An arginine sits on a strand of NrdI, a protein from Brucella melitensis biotype 2, its positive charge right beside a run of tyrosine, leucine and proline side chains. This stretch and the helices around it form the target site for a 70-residue minibinder with three helices.

Target sequence: MSLIVYFSSRSGNTHRFVERLGVRSSRIPLEASGALQVREPFVLVTPTYGGGSTKGAVPNPVIRFLNDADNRALIRGVIAAGNSNFGEAFCIAGNIISAKCGVPYLYRFELLGTAEDVGNVRNGMEQFWTRQTQA

Starting binder sequence: QQELTKEDIKKVKKLVKEAKKKGEKFAAETILKSIDEAEKKGDKKALRRYMKDAILQLGNKEYDKILKKL

Co-folded model of the target and the binder:
């Protein structure tokens, strides 16, 4: 019931964050030939690109993943990583995805995140999924 | 869709600020910043989405009237 789908570049910052969460996860492949299909609801964790602008802020592999209608139907929220050097565009990928997919923008953190970020996200995800599945 | 008032926006922002004060560390800060940014930009579509998210994540039946407007 609790799936994280994430993208991480060669730097591995987002991958390290997700590993520290200790939750079930699926990594979006870098290459288009390795397309990922999900079959259950998920929260997306994505870095922010674009160097301080909105253009290119969402990584191309994430765009390709969400352009698949079956994947898009299953996203339930977004978490964004960013660089504070981006100024107003800090973690802007979360805003863009939230708008395009109609899902809540749940959390943002810098680079690979702090231990506090890991704790906040781990605990928050548990509560979030409880609300999603509550009858 | 019904028109949002300044009072509606203030009430939802108060909900989020109270949640943040009570130690909600996951969604409240990001939602509040997103509401403030949408207000500054005059982005009414984004504002409505973020207010809806705030009520669904943090609110209760007291906010149902506002939620119906969104």
């Amino acid at each position: 019931m609790s799936l994280i789908v994430y993208f991480s570049s060669r730097s591995g910052n987002t991958h390290r964050f997700v590993e520290r969460l200790g939750v079930r996860s699926s990594r979006i492949p870098l290459e288009a030939s390795g397309a990922l299909q999900v079959r259950e609801p998920f929260v997306l964790v994505t870095p922010t690109y674009g160097g301080g602008s909105t253009k290119g802020a969402v990584p191309n592999p994430v765009i390709r993943f969400l352009n698949d209608a079956d994947n898009r139907a299953l996203i339930r929220g977004v978490i964004a990583a960013g660089n504070s050097n981006f100024g107003e565009a800090f973690c802007i990928a979360g805003n863009i995805i939230s708008a395009k997919c109609g899902v809540p923008y749940l959390y943002r953190f810098e680079l690979l995140g702090t231990a506090e970020d890991v704790g906040n996200v781990r605990n928050g995800m548990e509560q979030f999924w409880t609300r999603q599945t509550q009858a | 869709q019904q028109e949002l008032t300044k009072e509606d926006i203030k009430k939802v922002k108060k909900l989020v600020k109270e949640a943040k004060k009570k130690g909600e560390k996951f969604a409240a800060e990001t939602i509040l910043k997103s509401i403030d940014e949408a207000e500054k930009k005059g982005d009414k579509k984004a504002l409505r989405r973020y207010m809806k998210d705030a009520i669904l994540q943090l609110g209760n039946k007291e906010y149902d009237k506002i939620l119906k407007k969104l």

All structures and outcomes here are model predictions, and none comes from an experiment. Each step makes one replacement in the binder and compares it with the reference, the best design so far, which at first is the starting sequence.

What does R49N do in the binder's third helix? It scores below the reference. R49 lies against the target's A99, whereas the asparagine variant cannot be placed on the target with confidence. Asparagine is much shorter and uncharged, so it may fail to reach this surface.

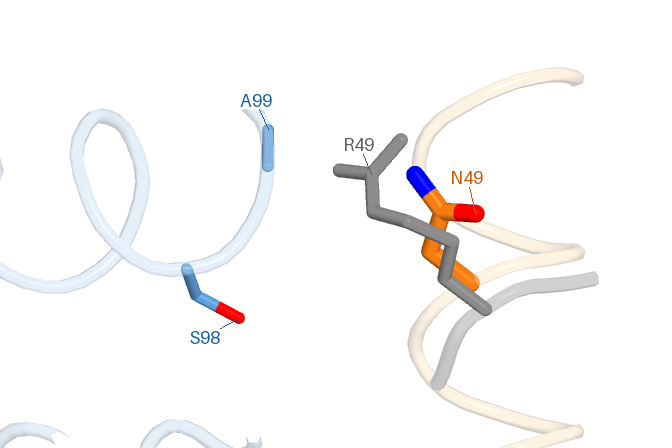
R49N near target S98 and A99, with the old side chain in gray, the new one in orange and target residues in blue. Only one of the repeated predictions is pictured each time, with dashes for its possible hydrogen bonds; a bond that most other predictions lack is treated as absent in the text.

How does F26R fare in the loop before the second helix? It is predicted to diminish binding sharply. F26 nestles among the target's I79, L106, Y107, V121, G124 and M125, and with arginine no reliable complex emerges. A largely nonpolar pocket probably offers a charged group little in return for shedding its water.

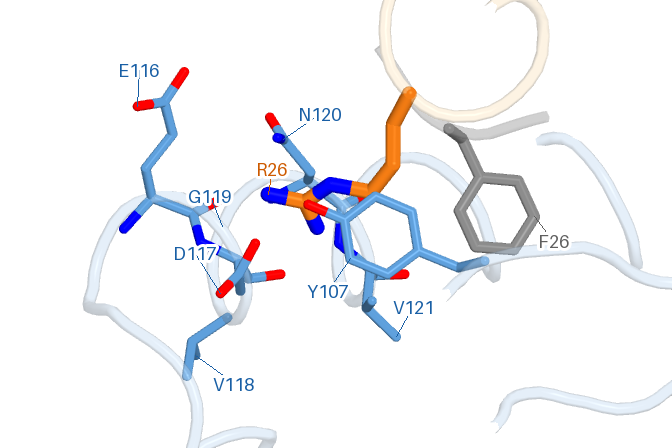
F26R laid onto the reference's pose, near target Y107, N120 and V121.

What follows from S34Y, in the second helix? The modelled interface deteriorates. The small serine only grazes the target's N95 and Y105, and the tyrosine variant has no dependable placement. There may be too little room here for an aromatic ring.

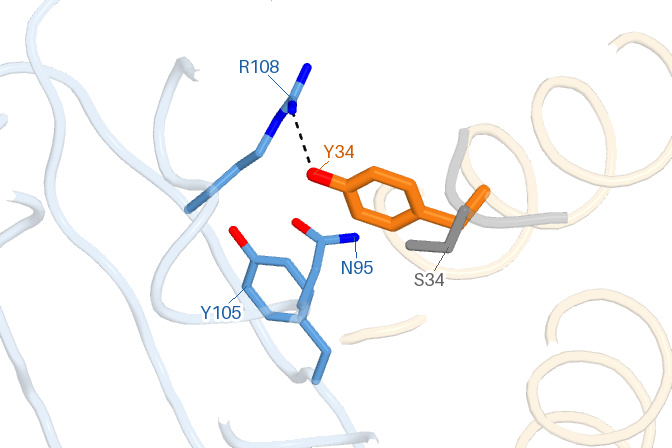
S34Y with target N95, Y105 and R108.

What is the effect of D53S, in the third helix? This replacement is expected to reduce affinity. D53 rests on the target's P104; with serine, the binding geometry becomes uncertain. The smaller side chain plausibly covers less of the proline, although the lost charge could also matter.

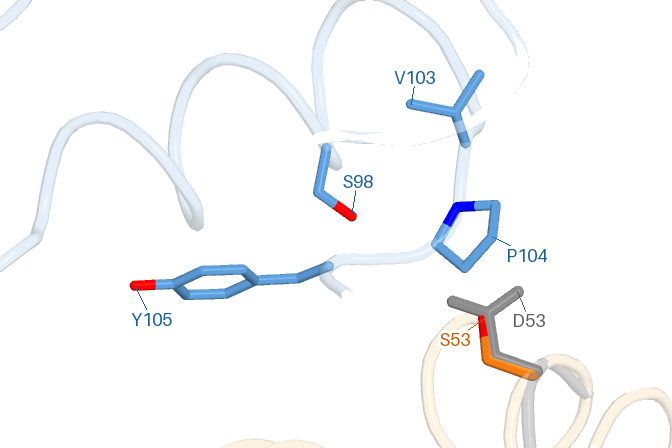
D53S overlaid on the reference's pose, beside target S98, V103, P104 and Y105.

And Q57D, a turn further along? It is predicted to be damaging. Q57 leans on the target's F128 and has a backbone hydrogen bond with its R131, but the variant finds no settled position. A negative charge is probably a poorer neighbour for the phenylalanine ring than a neutral amide.

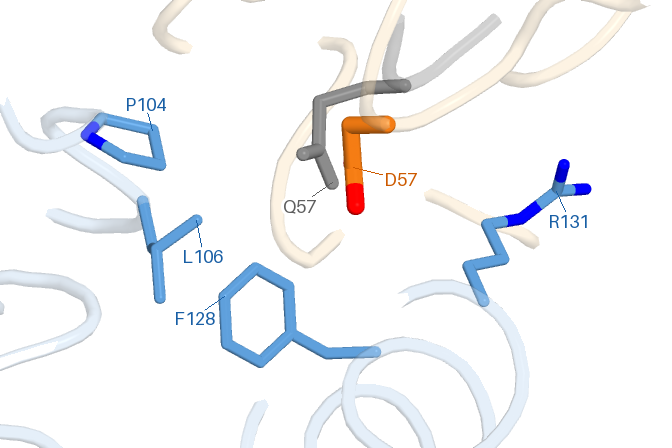
Q57D among target P104, L106, F128 and R131.

What happens when F26Y adds a hydroxyl to the loop's aromatic ring? The design scores far below the reference. Phenylalanine's seat between target L106, Y107 and the helix bearing V121 gives way to an uncertain arrangement. The pocket may have neither space nor a hydrogen-bond partner for the extra oxygen.

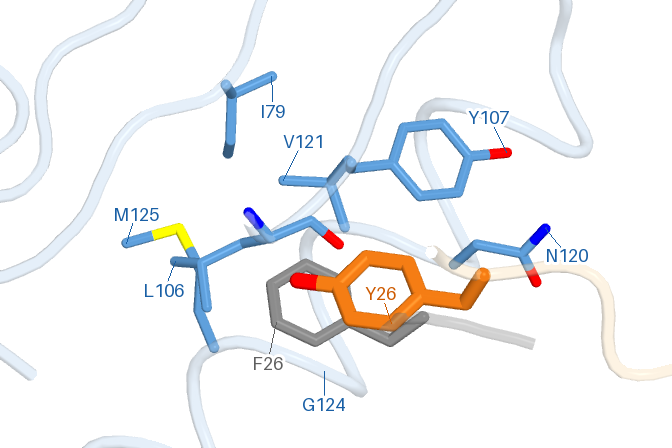
F26Y with target I79, L106, Y107, V121, G124 and M125.

How does a branched, nonpolar side chain behave in R49L? Leucine is predicted to diminish binding. It might seem a natural partner for target A99, which the arginine touches, yet no convincing complex forms in the model. This suggests that the position needs length or a charged tip.

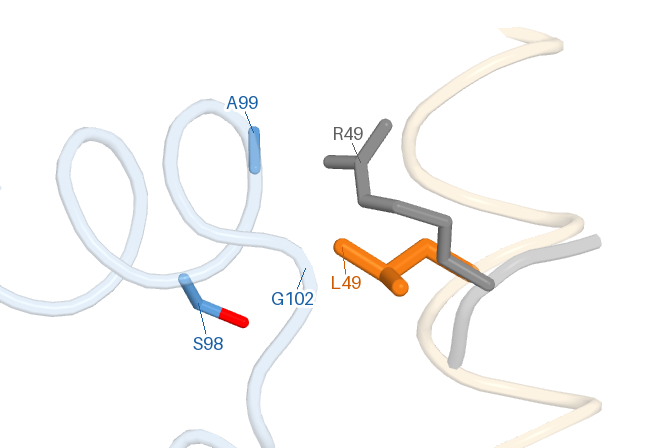
R49L next to target S98, A99 and G102.

What comes of Y50D, at the neighbouring position? Affinity is expected to fall. Y50 hydrogen-bonds to the target's N95, while the aspartate variant cannot be positioned reliably. Aspartate can accept hydrogen bonds, but it is probably too short to span the same gap.

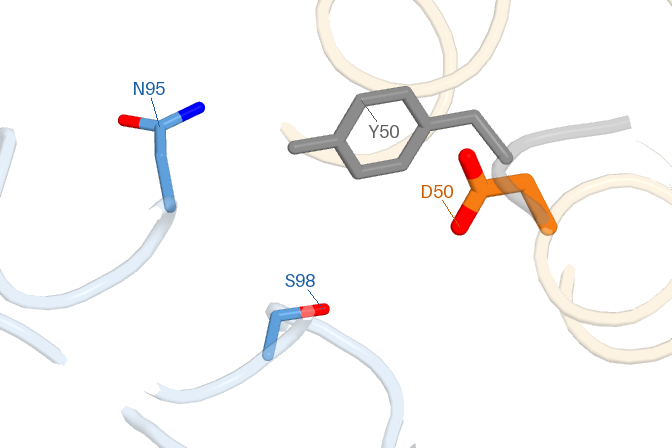
Y50D facing target N95 and S98.

Where does R49M stand? It scores below the reference. Methionine is long and flexible, but the model that sets arginine against target A99 gives no firm placement for this variant. Asparagine, leucine and methionine all remove a positive, hydrogen-bonding tip, which may be their shared shortcoming.

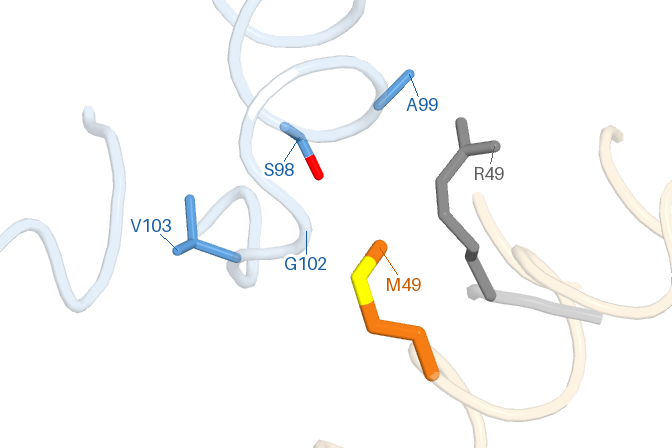
R49M beside target S98, A99, G102 and V103.

What does T30M bring to the second helix? It is predicted to be tolerated, with no clear gain, so the reference keeps threonine. T30 touches the target's Y105, and methionine extends that contact to L106, Y107 and R108. The added packing may be offset by the cost of holding a flexible side chain still.

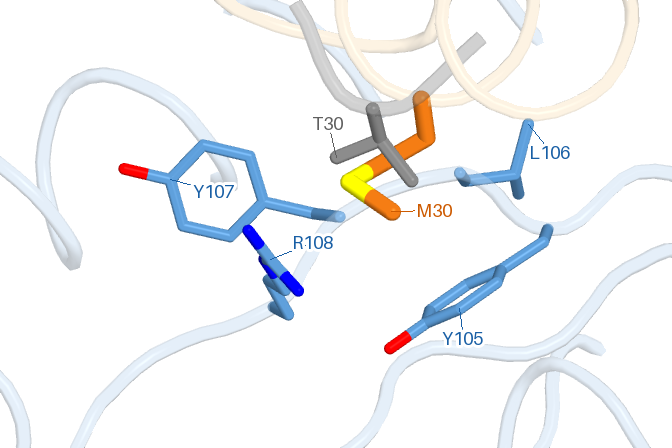
T30M along target Y105, L106, Y107 and R108.

How does the binder's loop respond to F26I? The modelled interface deteriorates severely. The ring's contacts, from target I79 across to M125, have no trustworthy counterpart with isoleucine. Since isoleucine is also nonpolar, greasiness alone seems insufficient. Together with arginine and tyrosine, it points to a pocket that suits the flat shape and nonpolar edge of phenylalanine.

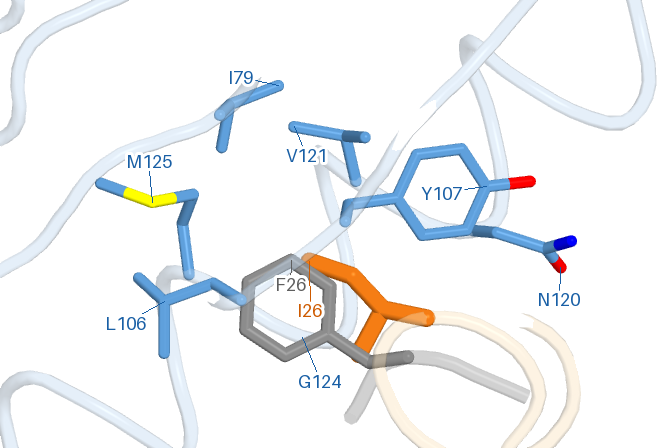
F26I amid target I79, L106, Y107, V121, G124 and M125.

What about S34N? It scores level with the reference and is not carried forward. Asparagine turns serine's glancing contact with target N95 into a hydrogen bond, while elsewhere the binder's Q57 comes away from target F128. The two changes may cancel. A modest polar residue appears to fit where tyrosine does not.

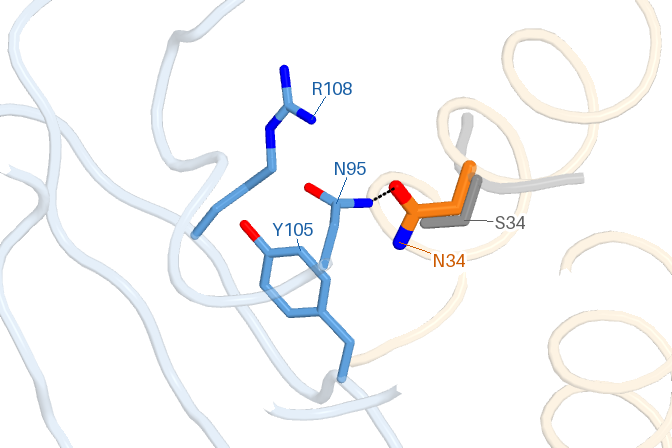
S34N near target N95, Y105 and R108.

What does the charge reversal K33D do in the second helix? It is predicted to boost binding greatly, and this design becomes the reference. K33 lies against the target's R108, putting like charges close together, whereas D33 forms a salt bridge with it. Exchanging repulsion for attraction is the likely cause. The binder's A27 also gains contact with target L106, and its E29 with R108, suggesting a closer fit overall.

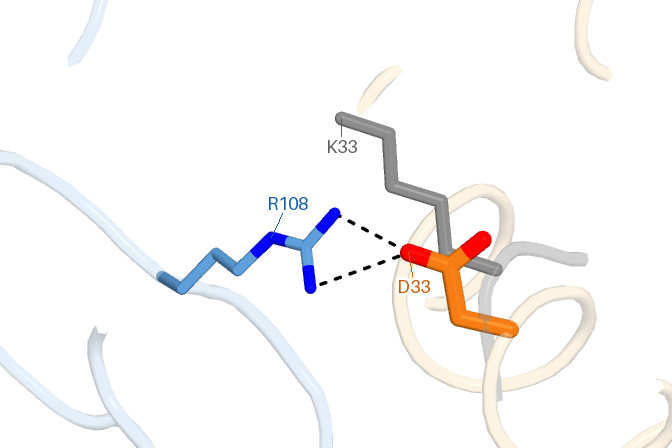
K33D opposite target R108.

With D33 in place, how does E29D compare? Predicted affinity is essentially unchanged, and the reference retains glutamate. E29, in the second helix, lies along target R108 and makes a salt bridge to it; the shorter aspartate scarcely reaches it. That bridge may be dispensable because D33 already pairs with the arginine.

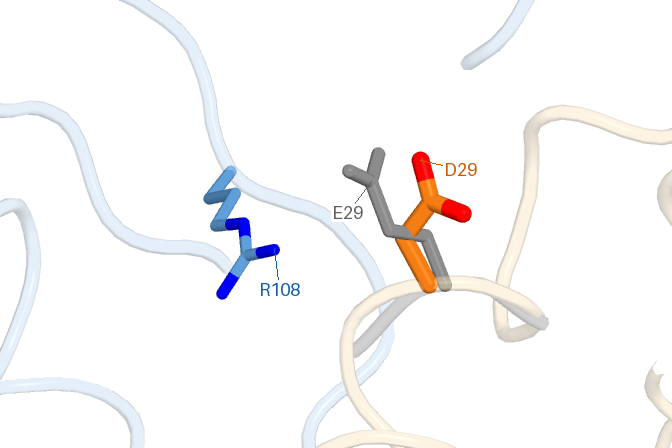
E29D beside target R108.

What results from shortening an amide side chain through Q57N? The modelled interface improves, and N57 joins D33 in the reference. Asparagine keeps the contact with target F128 and the backbone hydrogen bond to R131, but gives up glutamine's contact with P104. Elsewhere, the binder's G59 gains a backbone hydrogen bond to R131, while its A27 stops pressing on target L106. The shorter residue may let the end of the third helix settle nearer R131. Similarly sized aspartate scores poorly on the starting design, so neutrality probably matters too.

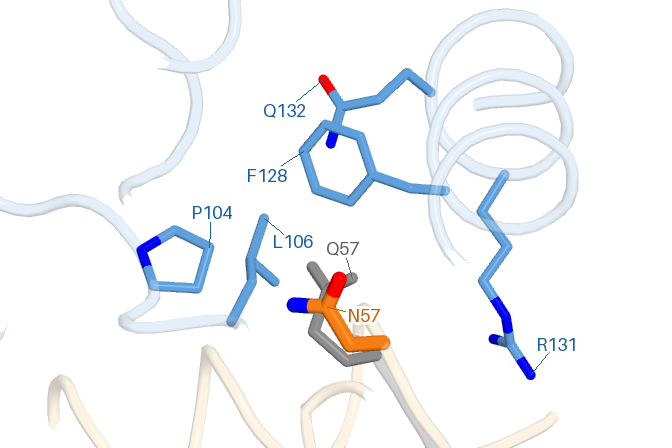
Q57N with target P104, L106, F128, R131 and Q132.

How does E29D fare in a binder carrying both D33 and N57? Here it is predicted to be advantageous, and it is kept. As before, glutamate's salt bridge and packing with target R108 dwindle to a faint touch, so the contacts do not explain the gain. This step shows that the same replacement can rank differently once another position has changed.

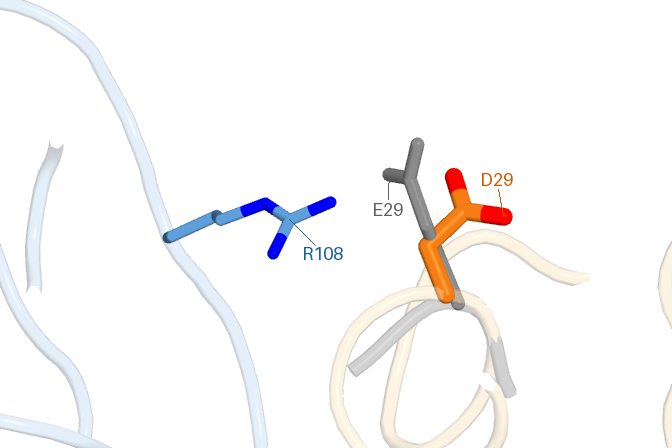
E29D and target R108.

What does V16I do in the first helix? It is expected to enhance affinity, and I16 enters the reference. Neither valine nor isoleucine makes lasting contact with the target, so the interface offers no explanation. The extra carbon might improve packing within the binder itself.

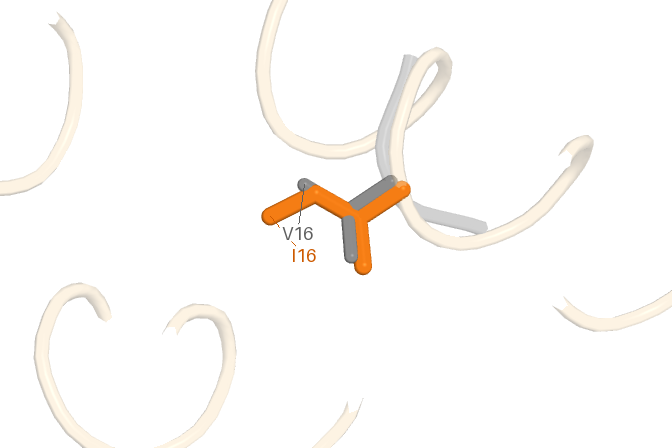
V16I, with no target residue close enough to be drawn.

What happens when R49K exchanges one positive side chain for another? The variant scores below the reference, and arginine stays. In the current reference, R49 hydrogen-bonds to the backbone of target S98 and V103 and to the S98 side chain, and lies against G102. Lysine makes the same contacts, which leaves the drop unexplained. Arginine's broad, flat tip may simply hold those bonds with better geometry.

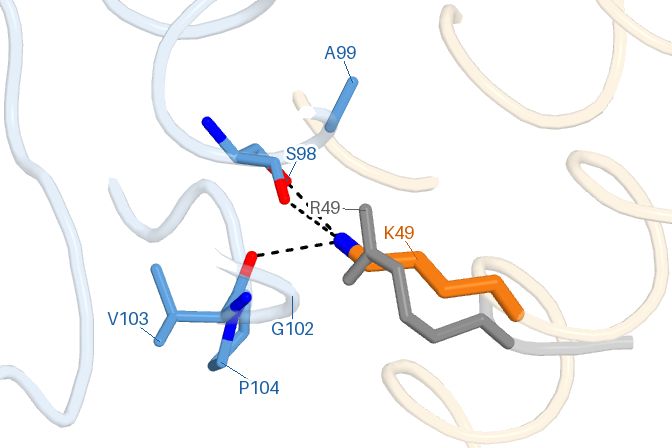
R49K among target S98, A99, G102, V103 and P104.

How does the second helix take T30W? The replacement is predicted to be highly damaging and is set aside. T30 now hydrogen-bonds to the backbone of target Y105 and fits against Y105, Y107 and R108; with tryptophan, the binder has no credible placement. Because flexible methionine is tolerated in the starting design, the rigid bulk of the indole is a likelier cause than loss of the hydroxyl alone.

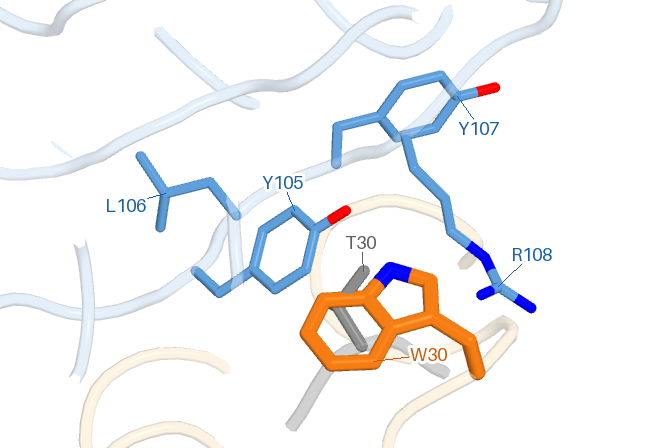
T30W by target Y105, L106, Y107 and R108.

The best design overall carries V16I, E29D, K33D and Q57N. It scores far above the start, and its interface is predicted with confidence.

Final binder sequence: QQELTKEDIKKVKKLIKEAKKKGEKFAADTILDSIDEAEKKGDKKALRRYMKDAILNLGNKEYDKILKKL

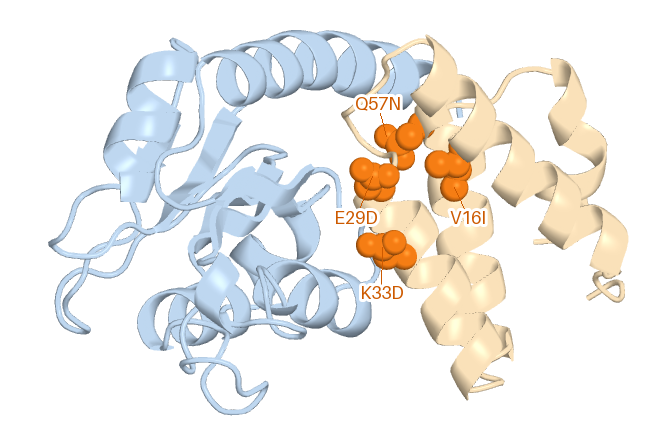
The whole final complex, with the target in pale blue, the binder in pale orange and the side chains that differ from the start as orange spheres.

For this target, the predictions favor a binder anchored by phenylalanine at position 26, set against target L106, Y107, V121, G124 and M125, and an aspartate at 33 to pair with target R108. Between them, a compact threonine at 30 bonds to the backbone of target Y105. On the binder's third helix, they favor arginine at 49 for target S98 and V103, tyrosine over aspartate at 50, and aspartate over serine at 53, against target P104. A short neutral amide at 57 meets target F128, while the binder's L56, N57 and G59 make backbone hydrogen bonds with target R131. Isoleucine at 16 and, once N57 is present, aspartate at 29 are also preferred, for reasons the contacts leave open.

The predictions weigh most heavily against arginine, tyrosine or isoleucine at binder position 26, tryptophan at 30, and lysine at 33 facing the target's arginine. They also disfavor tyrosine at 34, a negative charge at 57, and every alternative tried at 49, even lysine.